Biochemist: A tyrosine on one of the target's helices sits in a cradle of binder side chains. The target is an HTH luxR-type domain-containing protein from Bacteroidota, possibly just one domain of it, and the binder is a 63-residue minibinder.

The target sequence is MNGNDYKTELWEKICSRDDMNAFESLFHSLNKRLIQFCVVYVRRIEIAEEIAADVFVKCWENRKSMPEIKNIEAYLFVAVKNHSLNYLKKYSSVTWNSLQNENKYELIDLFDPEKEIELKELAFKMEQAIQSLPLQAQLVFRLIKEDGMKYKDAAEILDISPKTVQTQLYRAIKKLSHIFSAYQTKAVCKSNT

The binder starts as MPSKEEKILMFILAYLFPPDDDDEDEDDAFFKFQKKGIKLISEGNFEAFFEEVDAFEEVLDEQ

How do they fit together?

Structural biologist: The structures and all effects on binding come from computation, not from experiment. That tyrosine is the target's Y170, surrounded by F30 and F33 from binder helix 2 and by V53, F56, E57 and L60 from helix 3. Helix 1 lays I12 and L16 against a greasy target surface that includes L122, L176 and F180, and an acidic loop joins it to helix 2. Residues numbered above 63 are always the target's, and lower ones are the binder's unless I say otherwise. Each variant is compared with the parent, the best design so far.

Biochemist: What comes of E5G in helix 1, E24I in the loop and F31Y in helix 2?

Structural biologist: They are expected to enhance affinity, and this variant becomes the parent. E24 has no steady partner, whereas I24 rests against the target's Y151, which residue 31 leaves on becoming tyrosine. Residue 5 stays peripheral, grazing Y183 instead of A187. A hydrophobic side chain plausibly suits the Y151 ring, but no mutation is isolated.

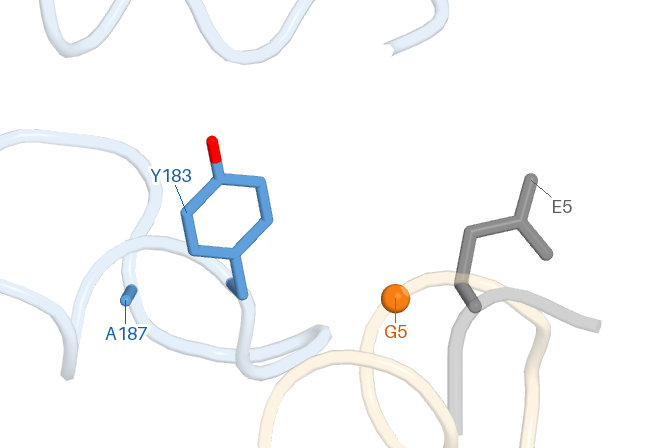
E5G near target Y183 and A187, with the old side chain gray, the new one orange and target residues blue. Only one of the repeated predictions is pictured each time, with dashes for its possible hydrogen bonds; the text goes by what most predictions agree on, which may be fewer bonds.

Biochemist: And D23Q in the loop, with E47D and V53L in helix 3?

Structural biologist: Affinity is expected to stay about level, so the parent stands. Q23 brushes the target's K150 and D47 hydrogen bonds to Q184, where neither predecessor has a steady contact. L53 keeps the valine's contacts with Y170 and K174 and adds packing on Y170. Extra contacts need not bring a net gain.

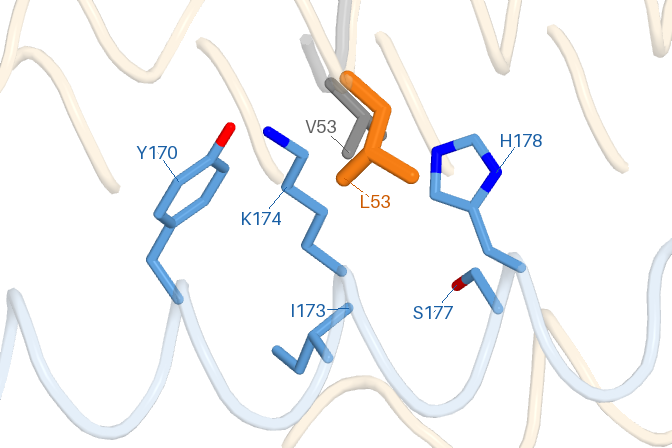
V53L beside target Y170, I173 and K174.

Biochemist: What about P18A at the start of the loop, with I38L in helix 2?

Structural biologist: This pair is expected to enhance affinity and is carried forward. P18 lies against the target's L169, while A18 makes a backbone hydrogen bond to K145. L16 gains one too and packs on I173, and I8 reaches L122, though I12 and Y15 lose some packing. Residue 38 has no steady contact either way. Removing the proline ring may let the backbone settle around K145, but I38L could also contribute.

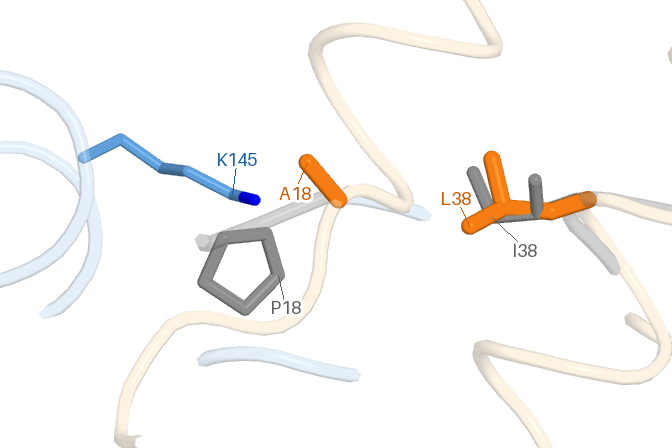
P18A and I38L with target K145, the old binder laid onto the new pose.

Biochemist: Suppose we combine F17P, at the end of helix 1, with D21E in the loop?

Structural biologist: They are expected to reduce affinity sharply, and no reliable binding arrangement emerges. In the parent, F17 covers the target's I173, while D21 forms a salt bridge with K150 and a hydrogen bond to the Y151 backbone. Proline lacks a backbone NH and could distort the helix end, but either mutation may be responsible.

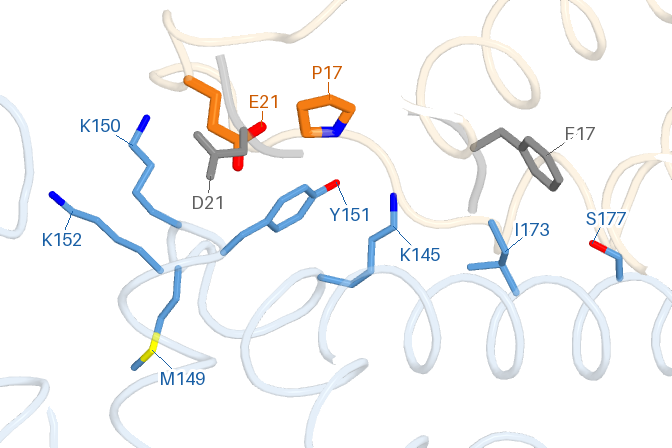
F17P and D21E, laid onto the parent's pose, near target K150, Y151 and I173.

Biochemist: How does F17L fare alongside D20S in the loop?

Structural biologist: The variant is expected to reduce affinity and is dropped. L17 only skims the target's I173, where phenylalanine packs. D20 nestles against I144, K145 and Y151 and pairs with the K145 charge; small, neutral serine keeps little of that. L16 also loses its bond to K145. Both replacements probably leave their sites underfilled.

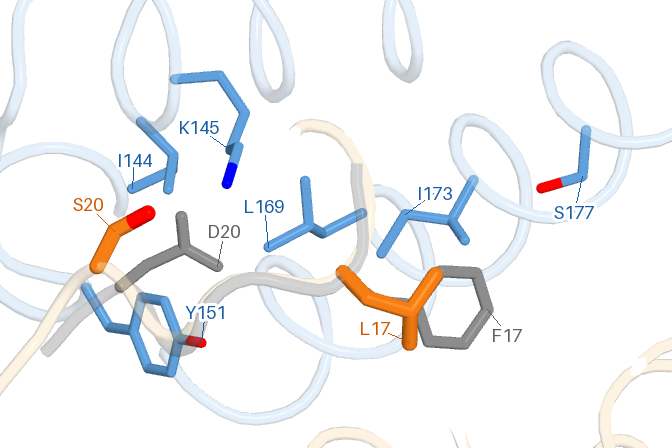
D20S and F17L with target I144, K145, Y151 and I173.

Biochemist: And D20E with D22S, both in the loop?

Structural biologist: These too are expected to reduce affinity. E20 preserves the salt bridge to the target's K145 but loses the packing on Y151, while S22 hydrogen bonds to K150, which D22 merely grazes. Length may matter as well as charge at position 20, although the loss of an acid at 22 confounds that reading.

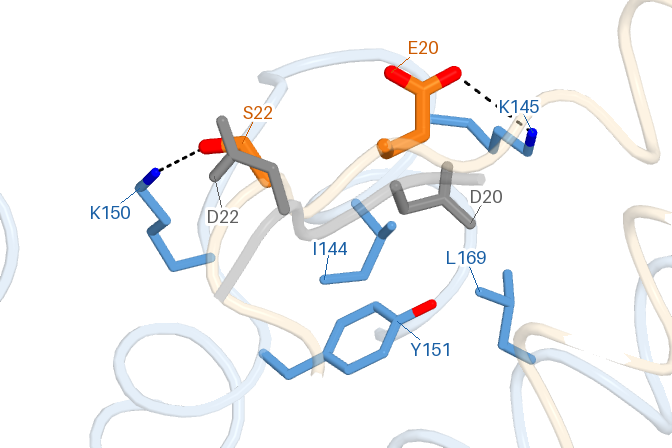
D20E and D22S with target I144, K145, K150 and Y151.

Biochemist: What happens with E6D in helix 1, plus D54N and E57F in helix 3?

Structural biologist: Together they are expected to reduce affinity greatly. F57 still touches the target's K174, but cannot replace the glutamate's salt bridge and loses its contacts with Y170. N54 gives up the hydrogen bond to H178, and residue 6 loses a marginal contact. The binder shifts, and L9, L13 and L16 shed packing. The helix 3 acids may help hold it in register.

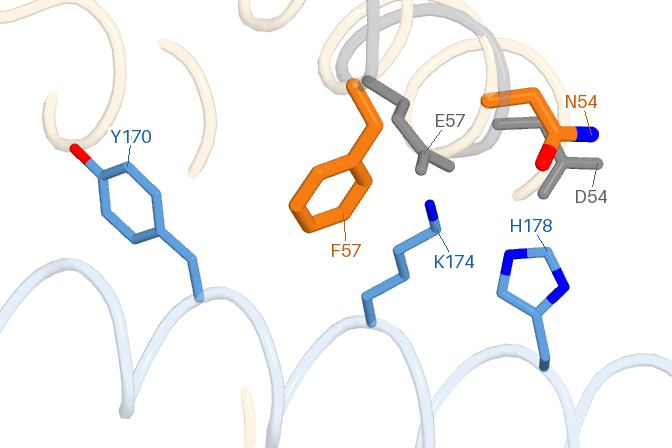
E57F and D54N with target Y170, K174 and H178, the old binder laid onto the new pose.

Biochemist: What of Q34M in helix 2 and D54M in helix 3?

Structural biologist: The methionines are expected to reduce affinity. M34 trades a faint contact with the target's Y151 for packing on I173, which F30 loses. M54 leans on K174 instead of hydrogen bonding to H178. That bond disappears with both asparagine and methionine, suggesting a preference for aspartate, though neither mutation comes alone.

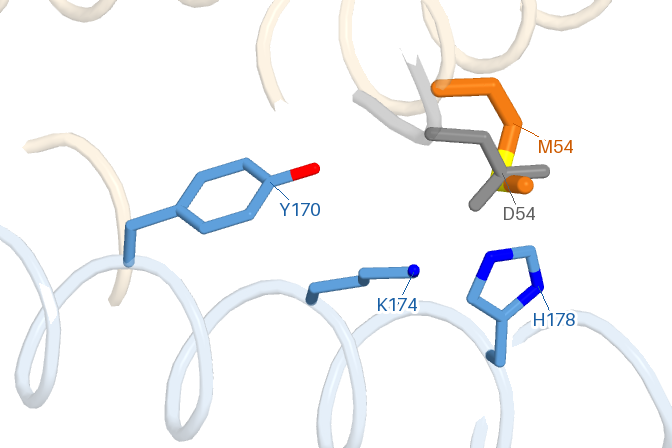
D54M beside target Y170, K174 and H178.

Biochemist: And L16M by itself, in helix 1?

Structural biologist: It is expected to reduce affinity. Methionine retains the leucine's contacts with the target's F141, I173, L176 and K145, and even adds S177, so the contacts don't explain the result. Perhaps branched leucine fits this hydrophobic pocket with less loss of flexibility.

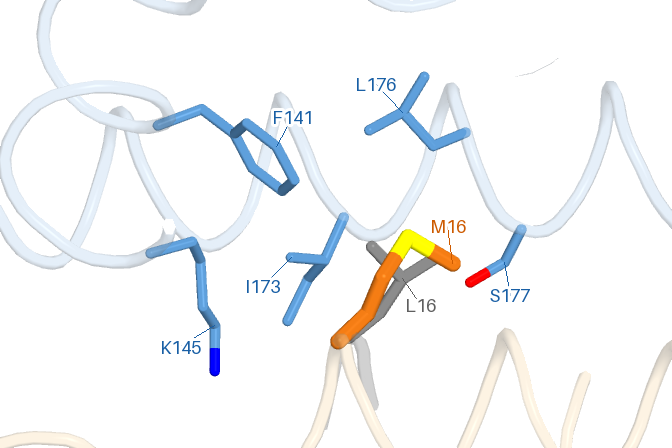
L16M among target F141, K145, I173, L176 and S177.

Biochemist: What does D28W do in the loop?

Structural biologist: No clear change in affinity is expected, and the parent stays. The hydrogen bond from D28 to the target's Q166 goes, tryptophan finds no steady partner, and I24 slips off Y151. That bond seems dispensable, perhaps because water can substitute for it.

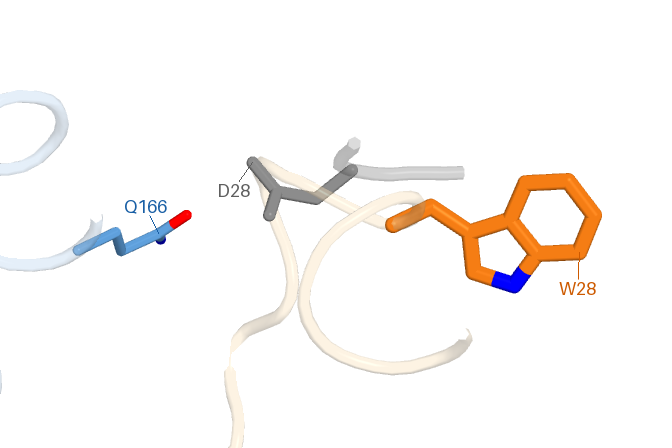
D28W near target Q166.

Biochemist: How about G5V in helix 1 with F56L in helix 3?

Structural biologist: The combination is expected to reduce affinity by a wide margin. V5 loses the glycine's faint contact with the target's Y183, and L56 still packs on Y170. Elsewhere, L9 leaves S181 and F30 leaves Y151. These modest changes hardly account for so large an effect; leucine may support the Y170 cradle less well than a ring does.

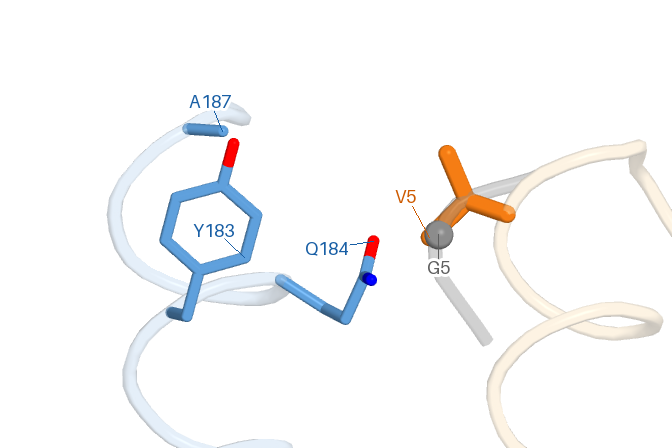
G5V near target Y183, Q184 and A187.

Biochemist: Take D22E and D23G in the loop, with F50V in helix 3.

Structural biologist: That set is expected to reduce affinity. E22 gains a salt bridge to the target's K150, but G23 loses the aspartate's packing there, and D21 lets go of Y151. F50 spans S177, H178 and S181, whereas V50 only grazes the last two. Valine is probably too short for that surface, and the rearranged loop may add to the cost.

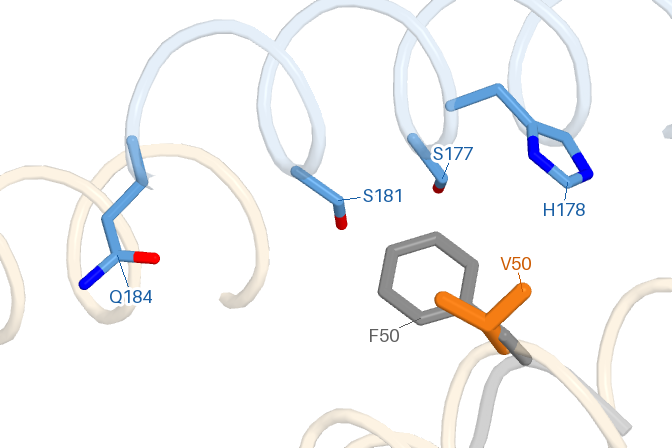
F50V opposite target S177, H178, S181 and Q184.

Biochemist: What if Y15Q in helix 1, D23Q and V53Q go in together?

Structural biologist: They are expected to reduce affinity substantially. Q15 loses the tyrosine's backbone hydrogen bond to the target's K145, Q23 moves from K150 to Y151, and Q53 keeps the valine's contacts. D20 and D21 lose part of their hold, despite new contacts from D22 and D54. A disturbed grip around K145 and K150 could be the cause, but I cannot single out a mutation.

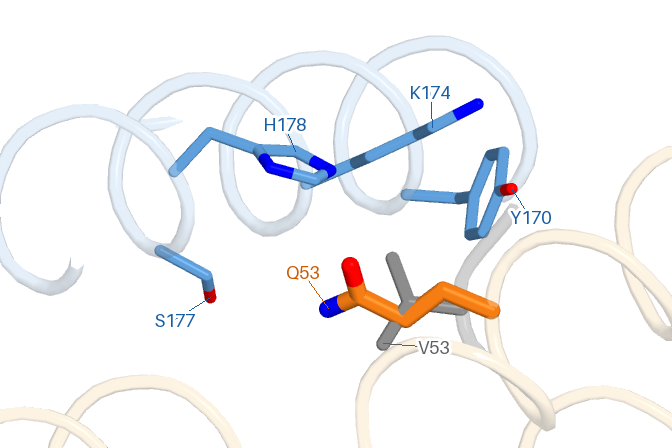
V53Q with target Y170, K174, S177 and H178.

Biochemist: And D21E alone?

Structural biologist: This mutation is expected to reduce affinity. Glutamate keeps none of the aspartate's contacts with the target's K150 and Y151, and neighboring D20 loses I144 and K145, salt bridge included. The charge is unchanged, so the loop apparently depends on aspartate's shorter reach. That may also account for part of the result with F17P.

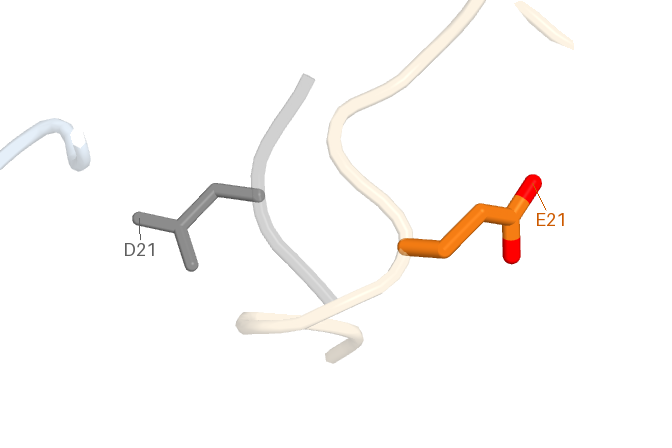
D21E, with the old binder laid onto the new pose and no target residue close enough to be drawn.

Biochemist: What about F17L paired with S3T, near the binder's N terminus?

Structural biologist: Again the mutations are expected to reduce affinity. Residue 3 exchanges a glancing contact with the target's Q184 for one with V188. L17 once more makes scant contact with I173, and I8 leaves L122. Every variant replacing F17 falls behind, which suggests that its large ring matters.

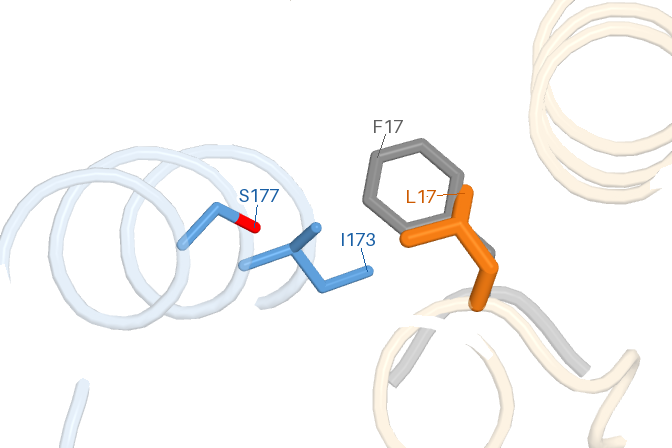
F17L near target I173 and S177.

Biochemist: And I8A in helix 1, with F46L and F50L in helix 3?

Structural biologist: The smaller side chains are expected to reduce affinity. A8 cannot reach the target's L122 as isoleucine does, L46 moves from Q184 to S181, and L50 keeps the phenylalanine's partners. Q63 gains a backbone hydrogen bond to K163, but the lost hydrophobic bulk may outweigh it.

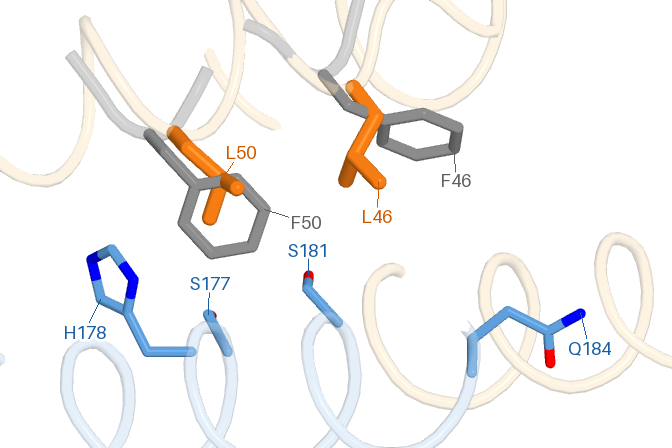
F50L and F46L with target S177, H178, S181 and Q184.

Biochemist: How do I24N and V53A compare with the parent?

Structural biologist: They are expected to reduce affinity. N24 loses the isoleucine's packing on the target's Y151, and the contacts of D21 and F30 with Y151 also suffer. A53 keeps the backbone bond to Y170 but no longer packs on K174. New salt bridges from D54 to K174 and from D61 to R171 apparently fail to compensate.

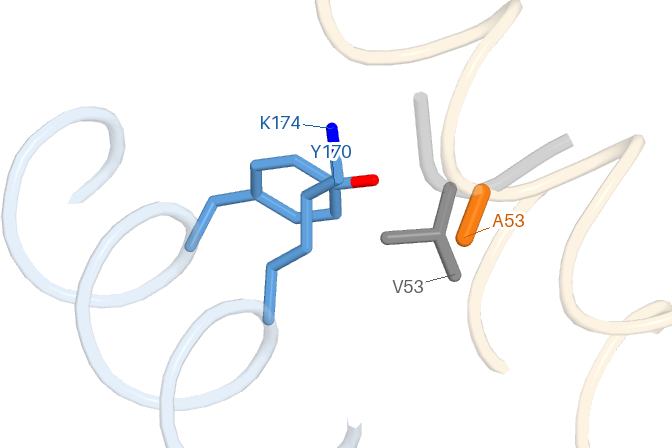
V53A beside target Y170 and K174.

Biochemist: And D23Q on its own?

Structural biologist: It is expected to enhance affinity, and it is kept. D23 packs on the target's K150, whereas Q23 lightly touches E68 and K70 as the binder shifts. Such faint contacts don't explain the gain, though removing a charge from a very acidic loop might ease repulsion. The earlier variants containing D23Q carry other mutations that could mask a benefit.

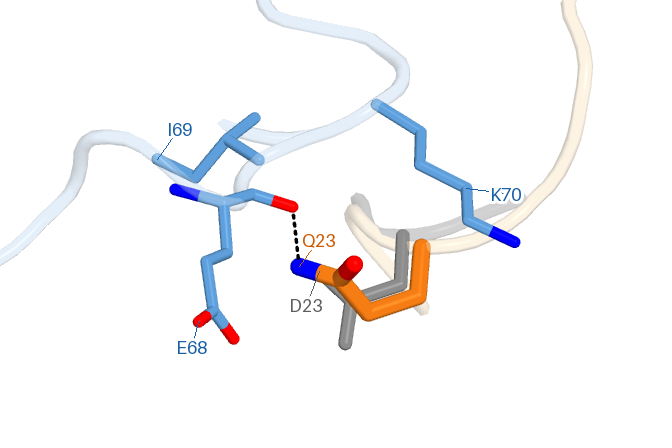
D23Q with target E68, I69 and K70, the old binder laid onto the new pose.

Biochemist: Which design is best overall?

Structural biologist: That last variant, carrying E5G, P18A, D23Q, E24I, F31Y and I38L. It is expected to bind far more tightly than the starting design, and its interface is predicted with confidence. In this model the binder also meets another target surface: F11 and A14 touch target V40, Y15 touches target Y41, A18 and L38 touch target F37, and Y31 and K35 make polar contacts with E73.

Its sequence is MPSKGEKILMFILAYLFAPDDDQIDEDDAFYKFQKKGLKLISEGNFEAFFEEVDAFEEVLDEQ

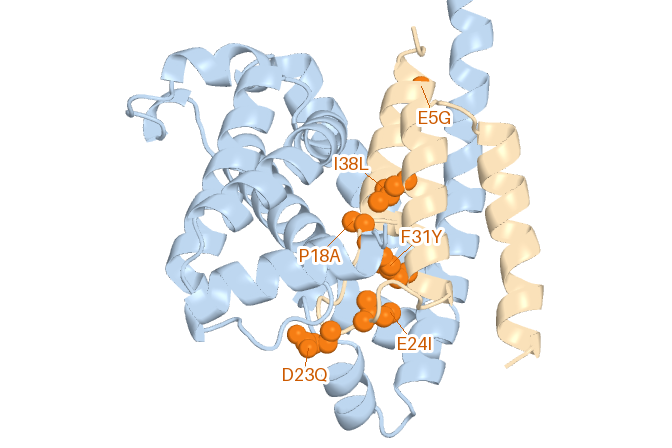
The final complex, with the target pale blue, the binder pale orange and the side chains that differ from the start as orange spheres.

Biochemist: So what does this target want from a binder?

Structural biologist: The predictions favor a hydrophobic helix 1, with I8 and I12 against the target's L122, leucine at 16 in the pocket of F141, I173 and L176, and phenylalanine at 17 over I173. Aromatic residues at 30, 33 and 56 surround Y170, with valine or perhaps leucine at 53, while F46 and F50 cover the stretch from S177 to Q184. The acids D54 and E57 meet H178 and K174.

In the loop, they favor alanine at 18, with its backbone bonded to K145, short aspartates at 20 and 21 beside K145, K150 and Y151, glutamine at 23 and isoleucine at 24. Position 28 looks tolerant. They disfavor methionine at 16, glutamate at 21 and, less certainly, proline at 17, smaller hydrophobic side chains or neutralized acids on helix 3. Only the preferences at 16, 21, 23 and 28 rest on single mutations; the others are inferred from combined mutations and modelled contacts.